The starting design is a nanobody that sits against a loop-rich face of an adhesin domain-containing protein from Robiginitalea, with all three CDRs in contact. Every structure and binding outcome here is computed rather than measured.

Target: MILLGGAGMPGALAQKRVVKTLLEPEIRDIAIDGSQCFAISLETARTDRVTVEASMEGEYQSEVVVQTENAGSTLMIRTGFTPGFDYPNDKLGAHKVLSVRLRVVLPEGQRVRLSAGRCQVEASGSYELLDVHIESGGCRMDHRATTTRVQTFSAPITARIEEGDVSAESRHGKVRVDPIPGGDPSYELKSHLGDIRVHAGR

Starting nanobody: EVQLVESGGGLVQAGGSLRLSCAASGSISYVLMQRWYRQAPGKQRELVASITSFGTTYYVDSVKGRFTISRDNAENTLYLQMNSLKPEDTAVYYCWDRRLGGTVKNYWGQGTQVTVSS

A model of the two together, with the target as the first chain:
Amino acid sequence: MILLGGAGMPGALAQKRVVKTLLEPEIRDIAIDGSQCFAISLETARTDRVTVEASMEGEYQSEVVVQTENAGSTLMIRTGFTPGFDYPNDKLGAHKVLSVRLRVVLPEGQRVRLSAGRCQVEASGSYELLDVHIESGGCRMDHRATTTRVQTFSAPITARIEEGDVSAESRHGKVRVDPIPGGDPSYELKSHLGDIRVHAGR
Amino acid sequence: EVQLVESGGGLVQAGGSLRLSCAASGSISYVLMQRWYRQAPGKQRELVASITSFGTTYYVDSVKGRFTISRDNAENTLYLQMNSLKPEDTAVYYCWDRRLGGTVKNYWGQGTQVTVSS
Repeated sequence: MILLGGAGMPGALAQKRVVKTLLEPEIRDIAIDGSQCFAISLETARTDRVTVEASMEGEYQSEVVVQTENAGSTLMIRTGFTPGFDYPNDKLGAHKVLSVRLRVVLPEGQRVRLSAGRCQVEASGSYELLDVHIESGGCRMDHRATTTRVQTFSAPITARIEEGDVSAESRHGKVRVDPIPGGDPSYELKSHLGDIRVHAGR
Repeated sequence: EVQLVESGGGLVQAGGSLRLSCAASGSISYVLMQRWYRQAPGKQRELVASITSFGTTYYVDSVKGRFTISRDNAENTLYLQMNSLKPEDTAVYYCWDRRLGGTVKNYWGQGTQVTVSS
């Protein structure tokens, strides 16, 4: 039950943790570990910096941490909580599930790989590679890329595609693909249970 | 379509200098990244230097302080100034462009030989 009175302060002034870092020129891939995120938005801009905004509603907002780390030629982005943070329990002793909203703004034309669990993913902008794996939630793809790969277990996939070779397959879900003009881009969209819907871009 | 042509390679004594050029021609598209790579006989092609569209540069450790990557946007030409050359710098040098037009495309030059004698 969400109690109106229990939220003594409205969530209208949610704080954000913002990290902005230069994308070093030797970096070839960007990997985003979204395992603690319930929502992730990806977008691109004409910039040489990566901006990562992380937020969580409620009393634990100040505990959210964004970590970026170069591992060889890969920039790793992940979220977590401040050192020493004690995970809260409910009245029955079970750990509460804490979850993060993440917004990532990247330089154009990057190779990006995103992994998450139960998560709503939205992507826009221009990429060399956009590779998304999530279990459940949803994927809304409104981007351009030379190569796109999306794989879900039960999350539906919705994509707006202007041109390219589109491969869409769901083992048990419905697949509807509008006619798409051919072109250089390739799209591979796969799900086990999720519906796949591809709209033409115009 | 972009075509890249390298020039400026050759034979030089150790301690000498060379300046490589990479001229771009064809359809103009937005530059995302430019790089120099090199490949010595029997070795894998390796990154030497990079420059972003904003001028941020990177150099592998073995060339820091000796090589300088730069760009002349008016002439659509990428440069690699190589000073204090060593026999270990002997390789075929390739320029590489990453550009954004309709999609992201990568372009390679044909390469230019650099030979440093001891």

Numbering runs sequentially along each chain, without an antibody scheme. The nanobody's M33, S50, T52, T56 and Y58 gather around target P25, while its R35 hydrogen-bonds to that proline's backbone. Binder F54 lies along target R46, T47 and D48, binder Y30 rests against the same arginine, and binder L32 and L100 meet target E108. Elsewhere in CDR3, R98, V104 and N106 converge on target E128, while T103 and K105 reach target P185 and D184, respectively. This design is the first lead.

What happens to binding in the Y30I/S50N/F54E variant? It likely goes down sharply, and no reliable pose emerges. Both aromatic rings beside target R46 are gone, and the new glutamate may be repelled by target D48, though no single substitution can be blamed.

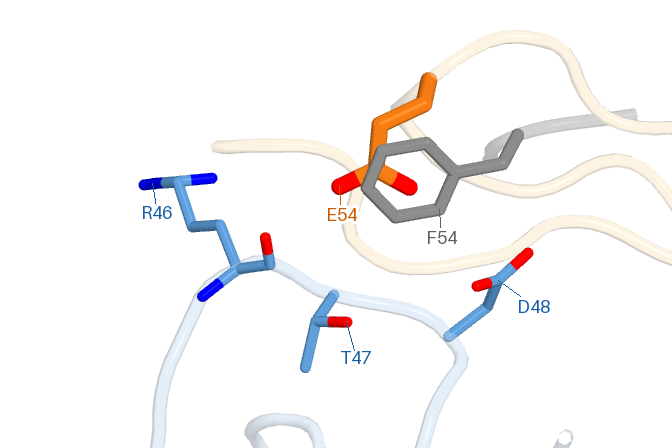
F54E beside target R46, T47 and D48, with the old side chain gray, the new one orange and target residues blue. These views use one predicted model apiece and draw its polar contacts as dashes; the text goes by what most predictions agree on, which may be fewer bonds.

Compared with the current lead, does Y30Q/F54Q/V104T bind better? No, predicted binding declines steeply, leaving the nanobody's placement uncertain. Glutamines lack the flat surfaces that lay against target R46, and threonine brings a hydroxyl to where valine nestled against target G109 and E128. Either could matter.

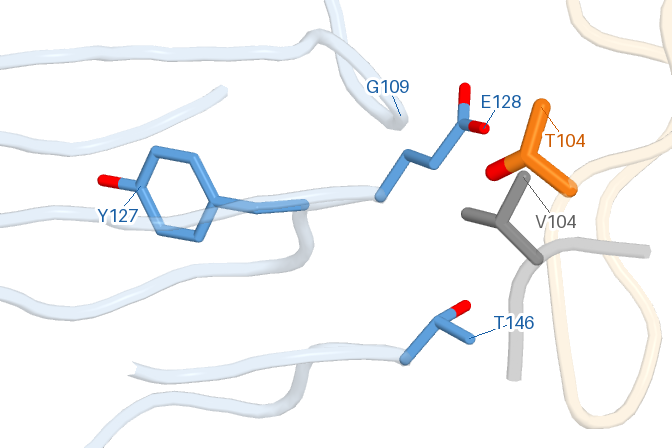
V104T beside target G109, Y127, E128 and T146.

Does Y30F/S50V/F54D improve, impair or maintain binding? It likely impairs it severely, with no dependable pose to inspect. Keeping a ring at binder position 30 is not enough. Aspartate near target D48 is a plausible culprit, although valine could also crowd target P25.

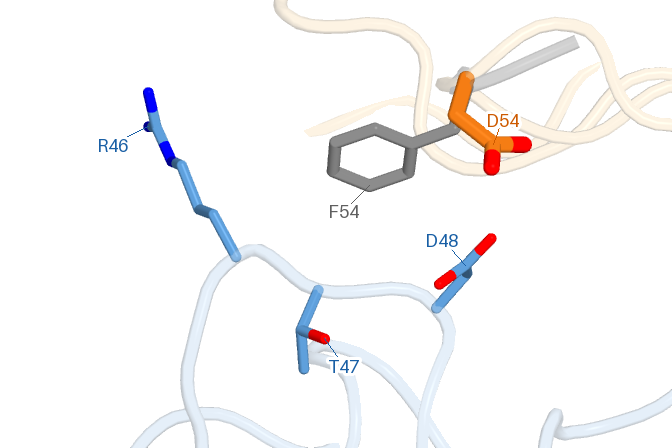
F54D overlaid on the earlier pose, with target R46, T47 and D48.

How does L100R/V104I change affinity? It probably leaves it unchanged, so the starting design stays. Arginine adds a salt bridge to target E108, while isoleucine reaches target Y127 and keeps the backbone hydrogen bond to target T146. These extra contacts bring no evident benefit.

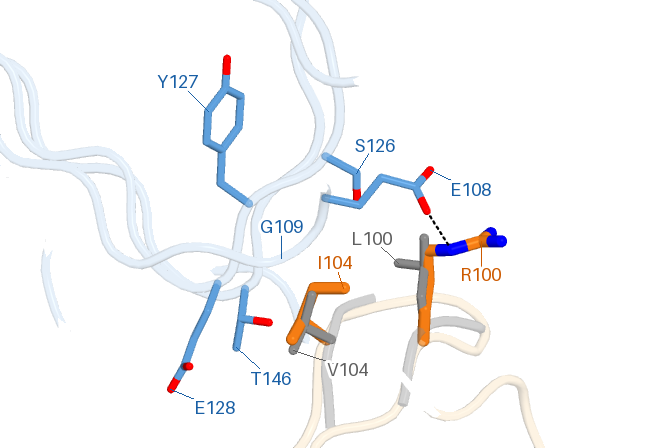
V104I and L100R amid target E108, G109, Y127, E128 and T146.

What does S50D/V104L/N106S do to binding? It likely drops a long way, and the complex cannot be modelled with confidence. Possible reasons include a charge beside target P25, a reshaped side chain against target G109, and a serine too short to keep asparagine's hydrogen bond to target E128.

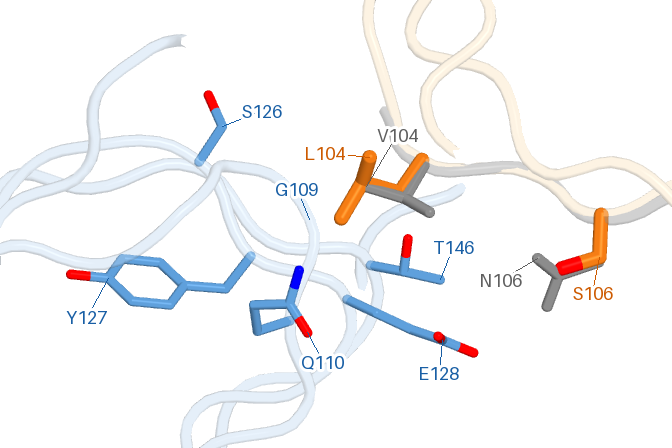
V104L and N106S overlaid on the earlier pose, near target G109, Y127, E128 and T146.

Is Y30T/L100V an improvement on the current lead? No, predicted binding declines. Threonine only grazes target R46, and valine only brushes target E108 and S126. The smaller side chains seem to give up useful surface, even though binder V104 gains contact with target Y127.

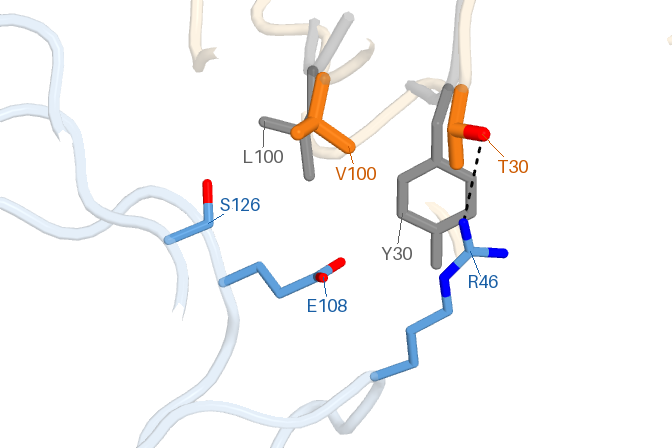
Y30T and L100V with target R46, E108 and S126.

Should Y30E/L32R/T103N help binding, hurt it or make no difference? It likely hurts. Yet E30 and R32 turn simple contacts into salt bridges with target R46 and E108, respectively, and N103 adds a hydrogen bond to target E163. Repulsion between binder R32 and target R46, or the cost of stripping water from polar groups, may outweigh those bonds.

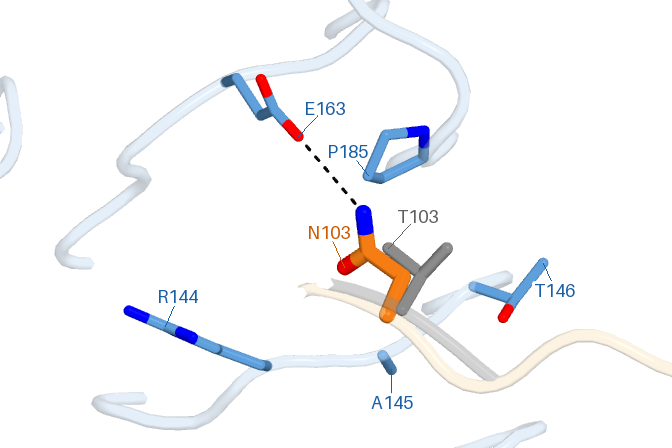
T103N among target R144, A145, T146, E163 and P185.

How does Y30R/T56S/G102S affect affinity? It probably raises it, and this variant becomes the current lead. Binder R30 lies against target R46 as tyrosine did, despite their like charges, and adds a salt bridge to target E108. Binder S56 loosens its contact with target P25, while S102 skims target R144, where glycine had no steady partner. The salt bridge is an appealing explanation, but the substitutions came together.

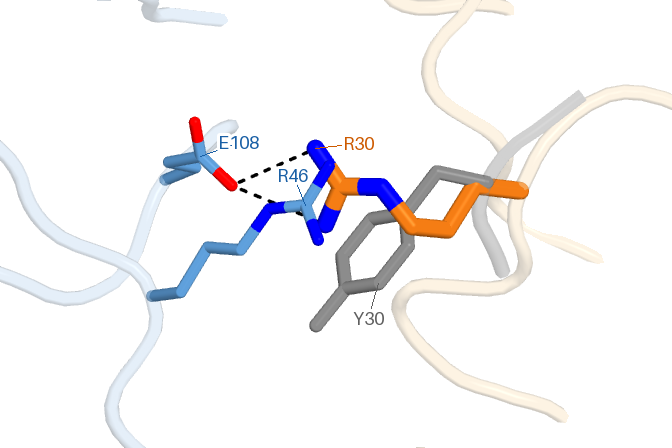
Y30R with target R46 and E108.

What happens to binding when this lead takes on R30Y/R98Y/G101D? It likely falls heavily, and no trustworthy pose remains. The arginines that paired with target E108 and E128 are removed and an aspartate is added, which plausibly suits this acidic patch poorly.

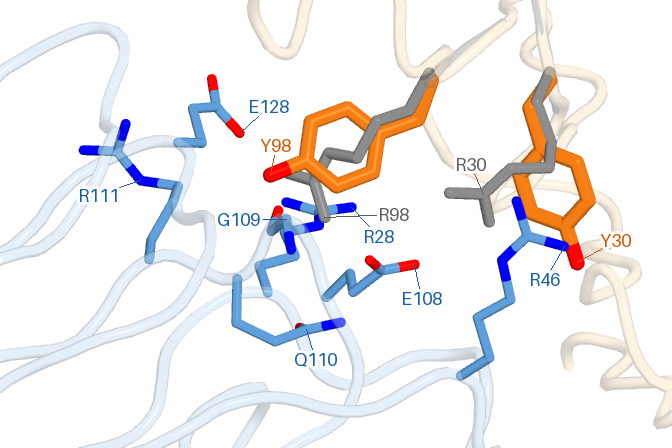
R98Y and R30Y overlaid on the earlier pose, near target R46, E108 and E128.

Does R35N/V104I bind more tightly than the current lead? No, it is predicted to bind far worse, without a clear docking position. V104I was tolerated earlier alongside L100R, so suspicion falls on R35N. Asparagine may be too short for the hydrogen bonds that arginine makes to the backbone of target P25 and I27 in this lead.

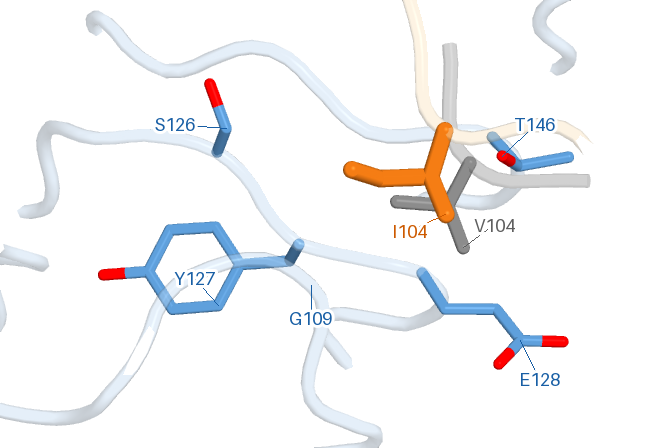
V104I beside target G109, S126, Y127, E128 and T146.

Will T52W/T103L strengthen, weaken or preserve binding? It likely weakens it greatly. Tryptophan keeps the contact with target P25, reaches target P107 and hydrogen-bonds to the backbone of target L23. Leucine extends from target P185 to D184. Binder S50 loses touch with target P25, but the contacts do not explain so large a drop.

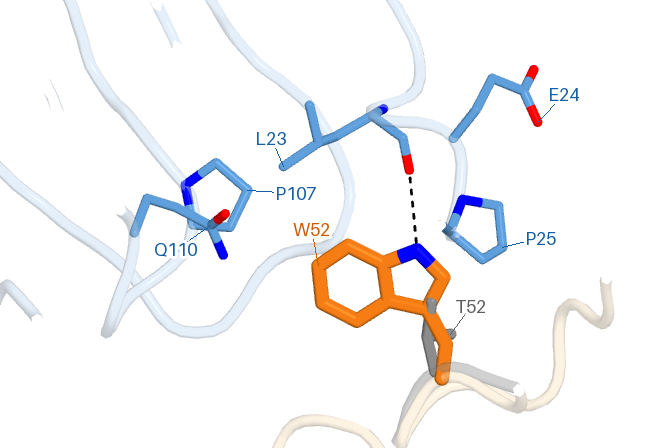
T52W among target L23, E24, P25, P107 and Q110.

What is the effect of R30E/F54W/Y58P on affinity? It probably lowers it drastically, and the pose becomes uncertain. Reversing the charge at binder position 30 would forfeit the bridge to target E108. Proline removes the ring against target P25 and E26 and may distort the nanobody's backbone.

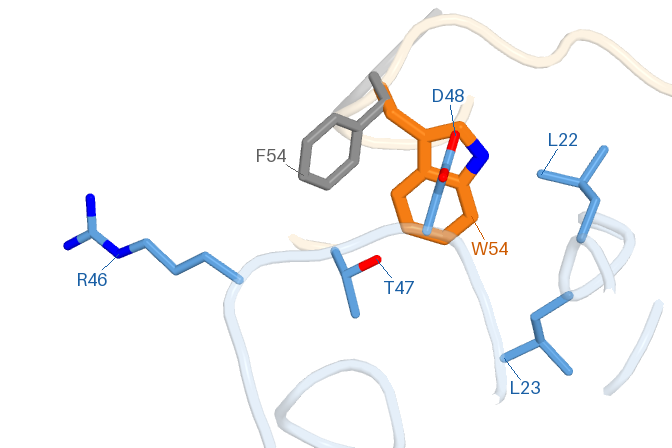
F54W overlaid on the earlier pose, with target L22, L23, R46, T47 and D48.

Where does binding go with S56N/T57Y/N106Y? It likely stays put, and the lead is kept. Binder N56 gains a hydrogen bond to target D48, Y57 stays peripheral, and Y106 leans against target E128 while preserving the hydrogen bond there. These gains may be offset as binder R35 and S50 lose their respective hydrogen bond and contact with target P25.

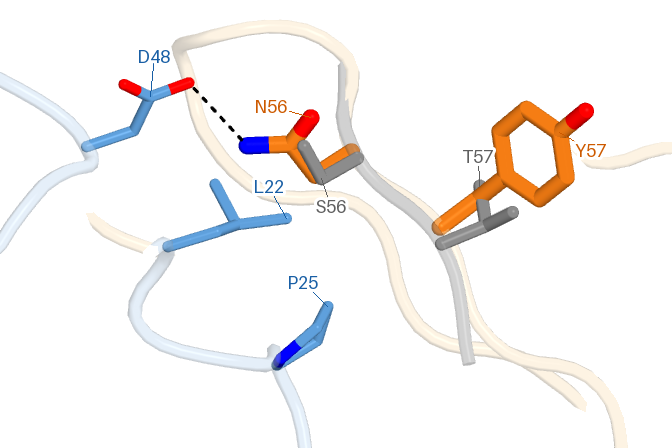
S56N and T57Y near target L22, P25 and D48.

Set against the current lead, does I28T/T103I bind better? Yes, predicted binding improves, and both substitutions carry forward. Where threonine rested against target P185, isoleucine also covers target A145, T146 and D184. Binder S56 and L100 settle against target P25 and S126, respectively. Binder position 28 has no steady contact before or after, so the added nonpolar surface at 103 is the likelier cause, though it is not tested alone.

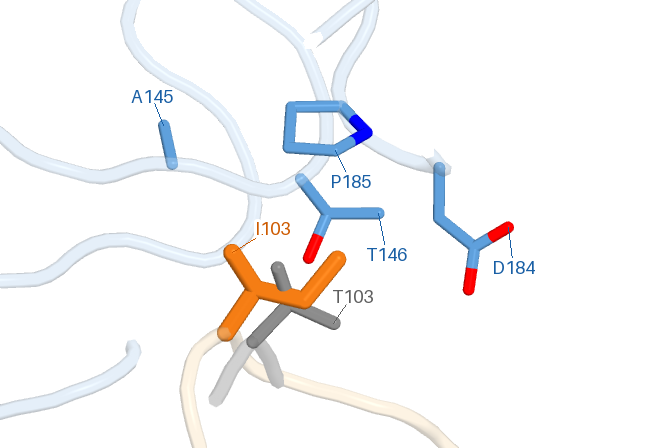
T103I against target A145, T146, D184 and P185.

Does F54W/S56V/Y58A improve, impair or maintain the new lead's binding? It likely impairs it. Tryptophan retains phenylalanine's contacts and hydrogen-bonds to the backbone of target T47, and valine reaches target L22. However, alanine gives up target E26, and binder V104 slips away from target Y127, losses that may count for more.

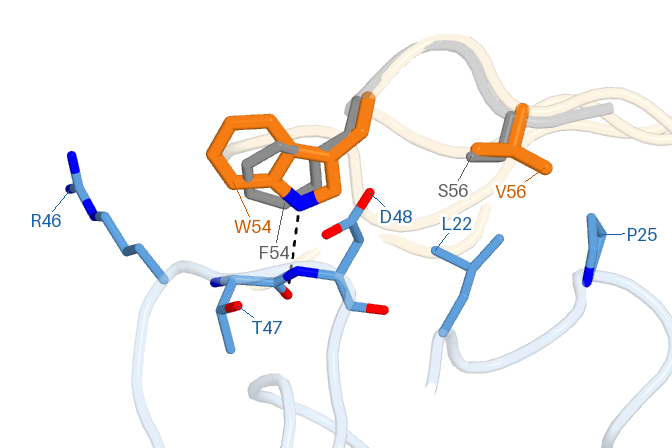
F54W and S56V with target L22, P25, R46, T47 and D48.

How does R35W/L100I change affinity? It probably lowers it a great deal. Tryptophan touches target P25 without arginine's backbone hydrogen bond, and isoleucine leaves target E108 and S126, merely grazing target R111. The nanobody shifts and binder I103 loses target A145 and D184, suggesting that the disturbance spreads across the interface.

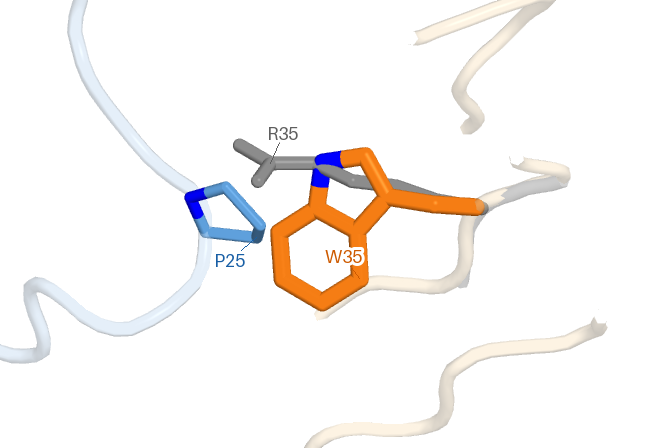
R35W beside target P25, with the old binder overlaid on the new pose.

What becomes of binding with R30W/V104L? It likely plunges, and the modelled placement is unreliable. Tryptophan cannot form the salt bridge to target E108, and leucine may fit less neatly than valine against target G109, Y127 and E128. Their effects cannot be separated.

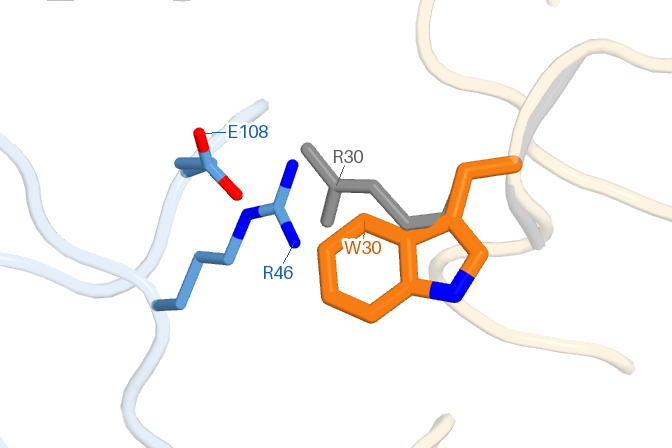
R30W overlaid on the earlier pose, with target R46 and E108.

Does R35Y/L100H outdo the current lead? No, binding is expected to be much weaker, and no convincing complex appears. Tyrosine probably cannot reproduce arginine's hydrogen bond to the backbone of target P25, while histidine may sit awkwardly where leucine met target E108 and S126.

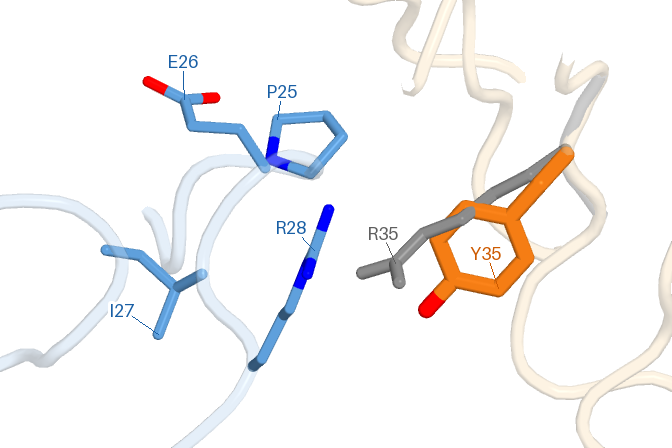
R35Y overlaid on the earlier pose, with target P25, E26, I27 and R28.

The best design overall carries I28T/Y30R/T56S/G102S/T103I. It has a confidently modelled interface and is predicted to bind far better than the start.

Final nanobody: EVQLVESGGGLVQAGGSLRLSCAASGSTSRVLMQRWYRQAPGKQRELVASITSFGSTYYVDSVKGRFTISRDNAENTLYLQMNSLKPEDTAVYYCWDRRLGSIVKNYWGQGTQVTVSS

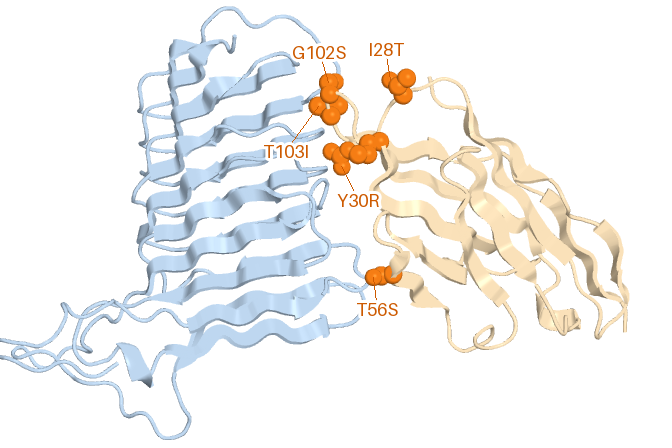
The final complex, with the target pale blue, the binder pale orange and side chains that differ from the start as orange spheres.

So what does this target want? Around target P25, the predictions favor keeping the binder's M33, T52 and aromatic Y58, with R35 reaching the target backbone. They also favor the ring of binder F54 along target R46 to D48. At the target's acidic residues they favor positive partners: binder R30 for E108, R98 for E128 and K105 for D184, with a hydrogen-bonding side chain at binder position 106. CDR3 does best with aliphatic side chains at L100, V104 and I103, the last spanning target A145, T146, D184 and P185.

The predictions argue against replacing binder R35, putting polar or acidic residues at 54, removing the ring at 58, or using glutamate at 30, tryptophan at 52 or leucine at 104, although each warning rests on combined substitutions. They also favor preserving the overall fit over simply adding bonds, since several variants gain salt bridges or hydrogen bonds with no gain in predicted binding.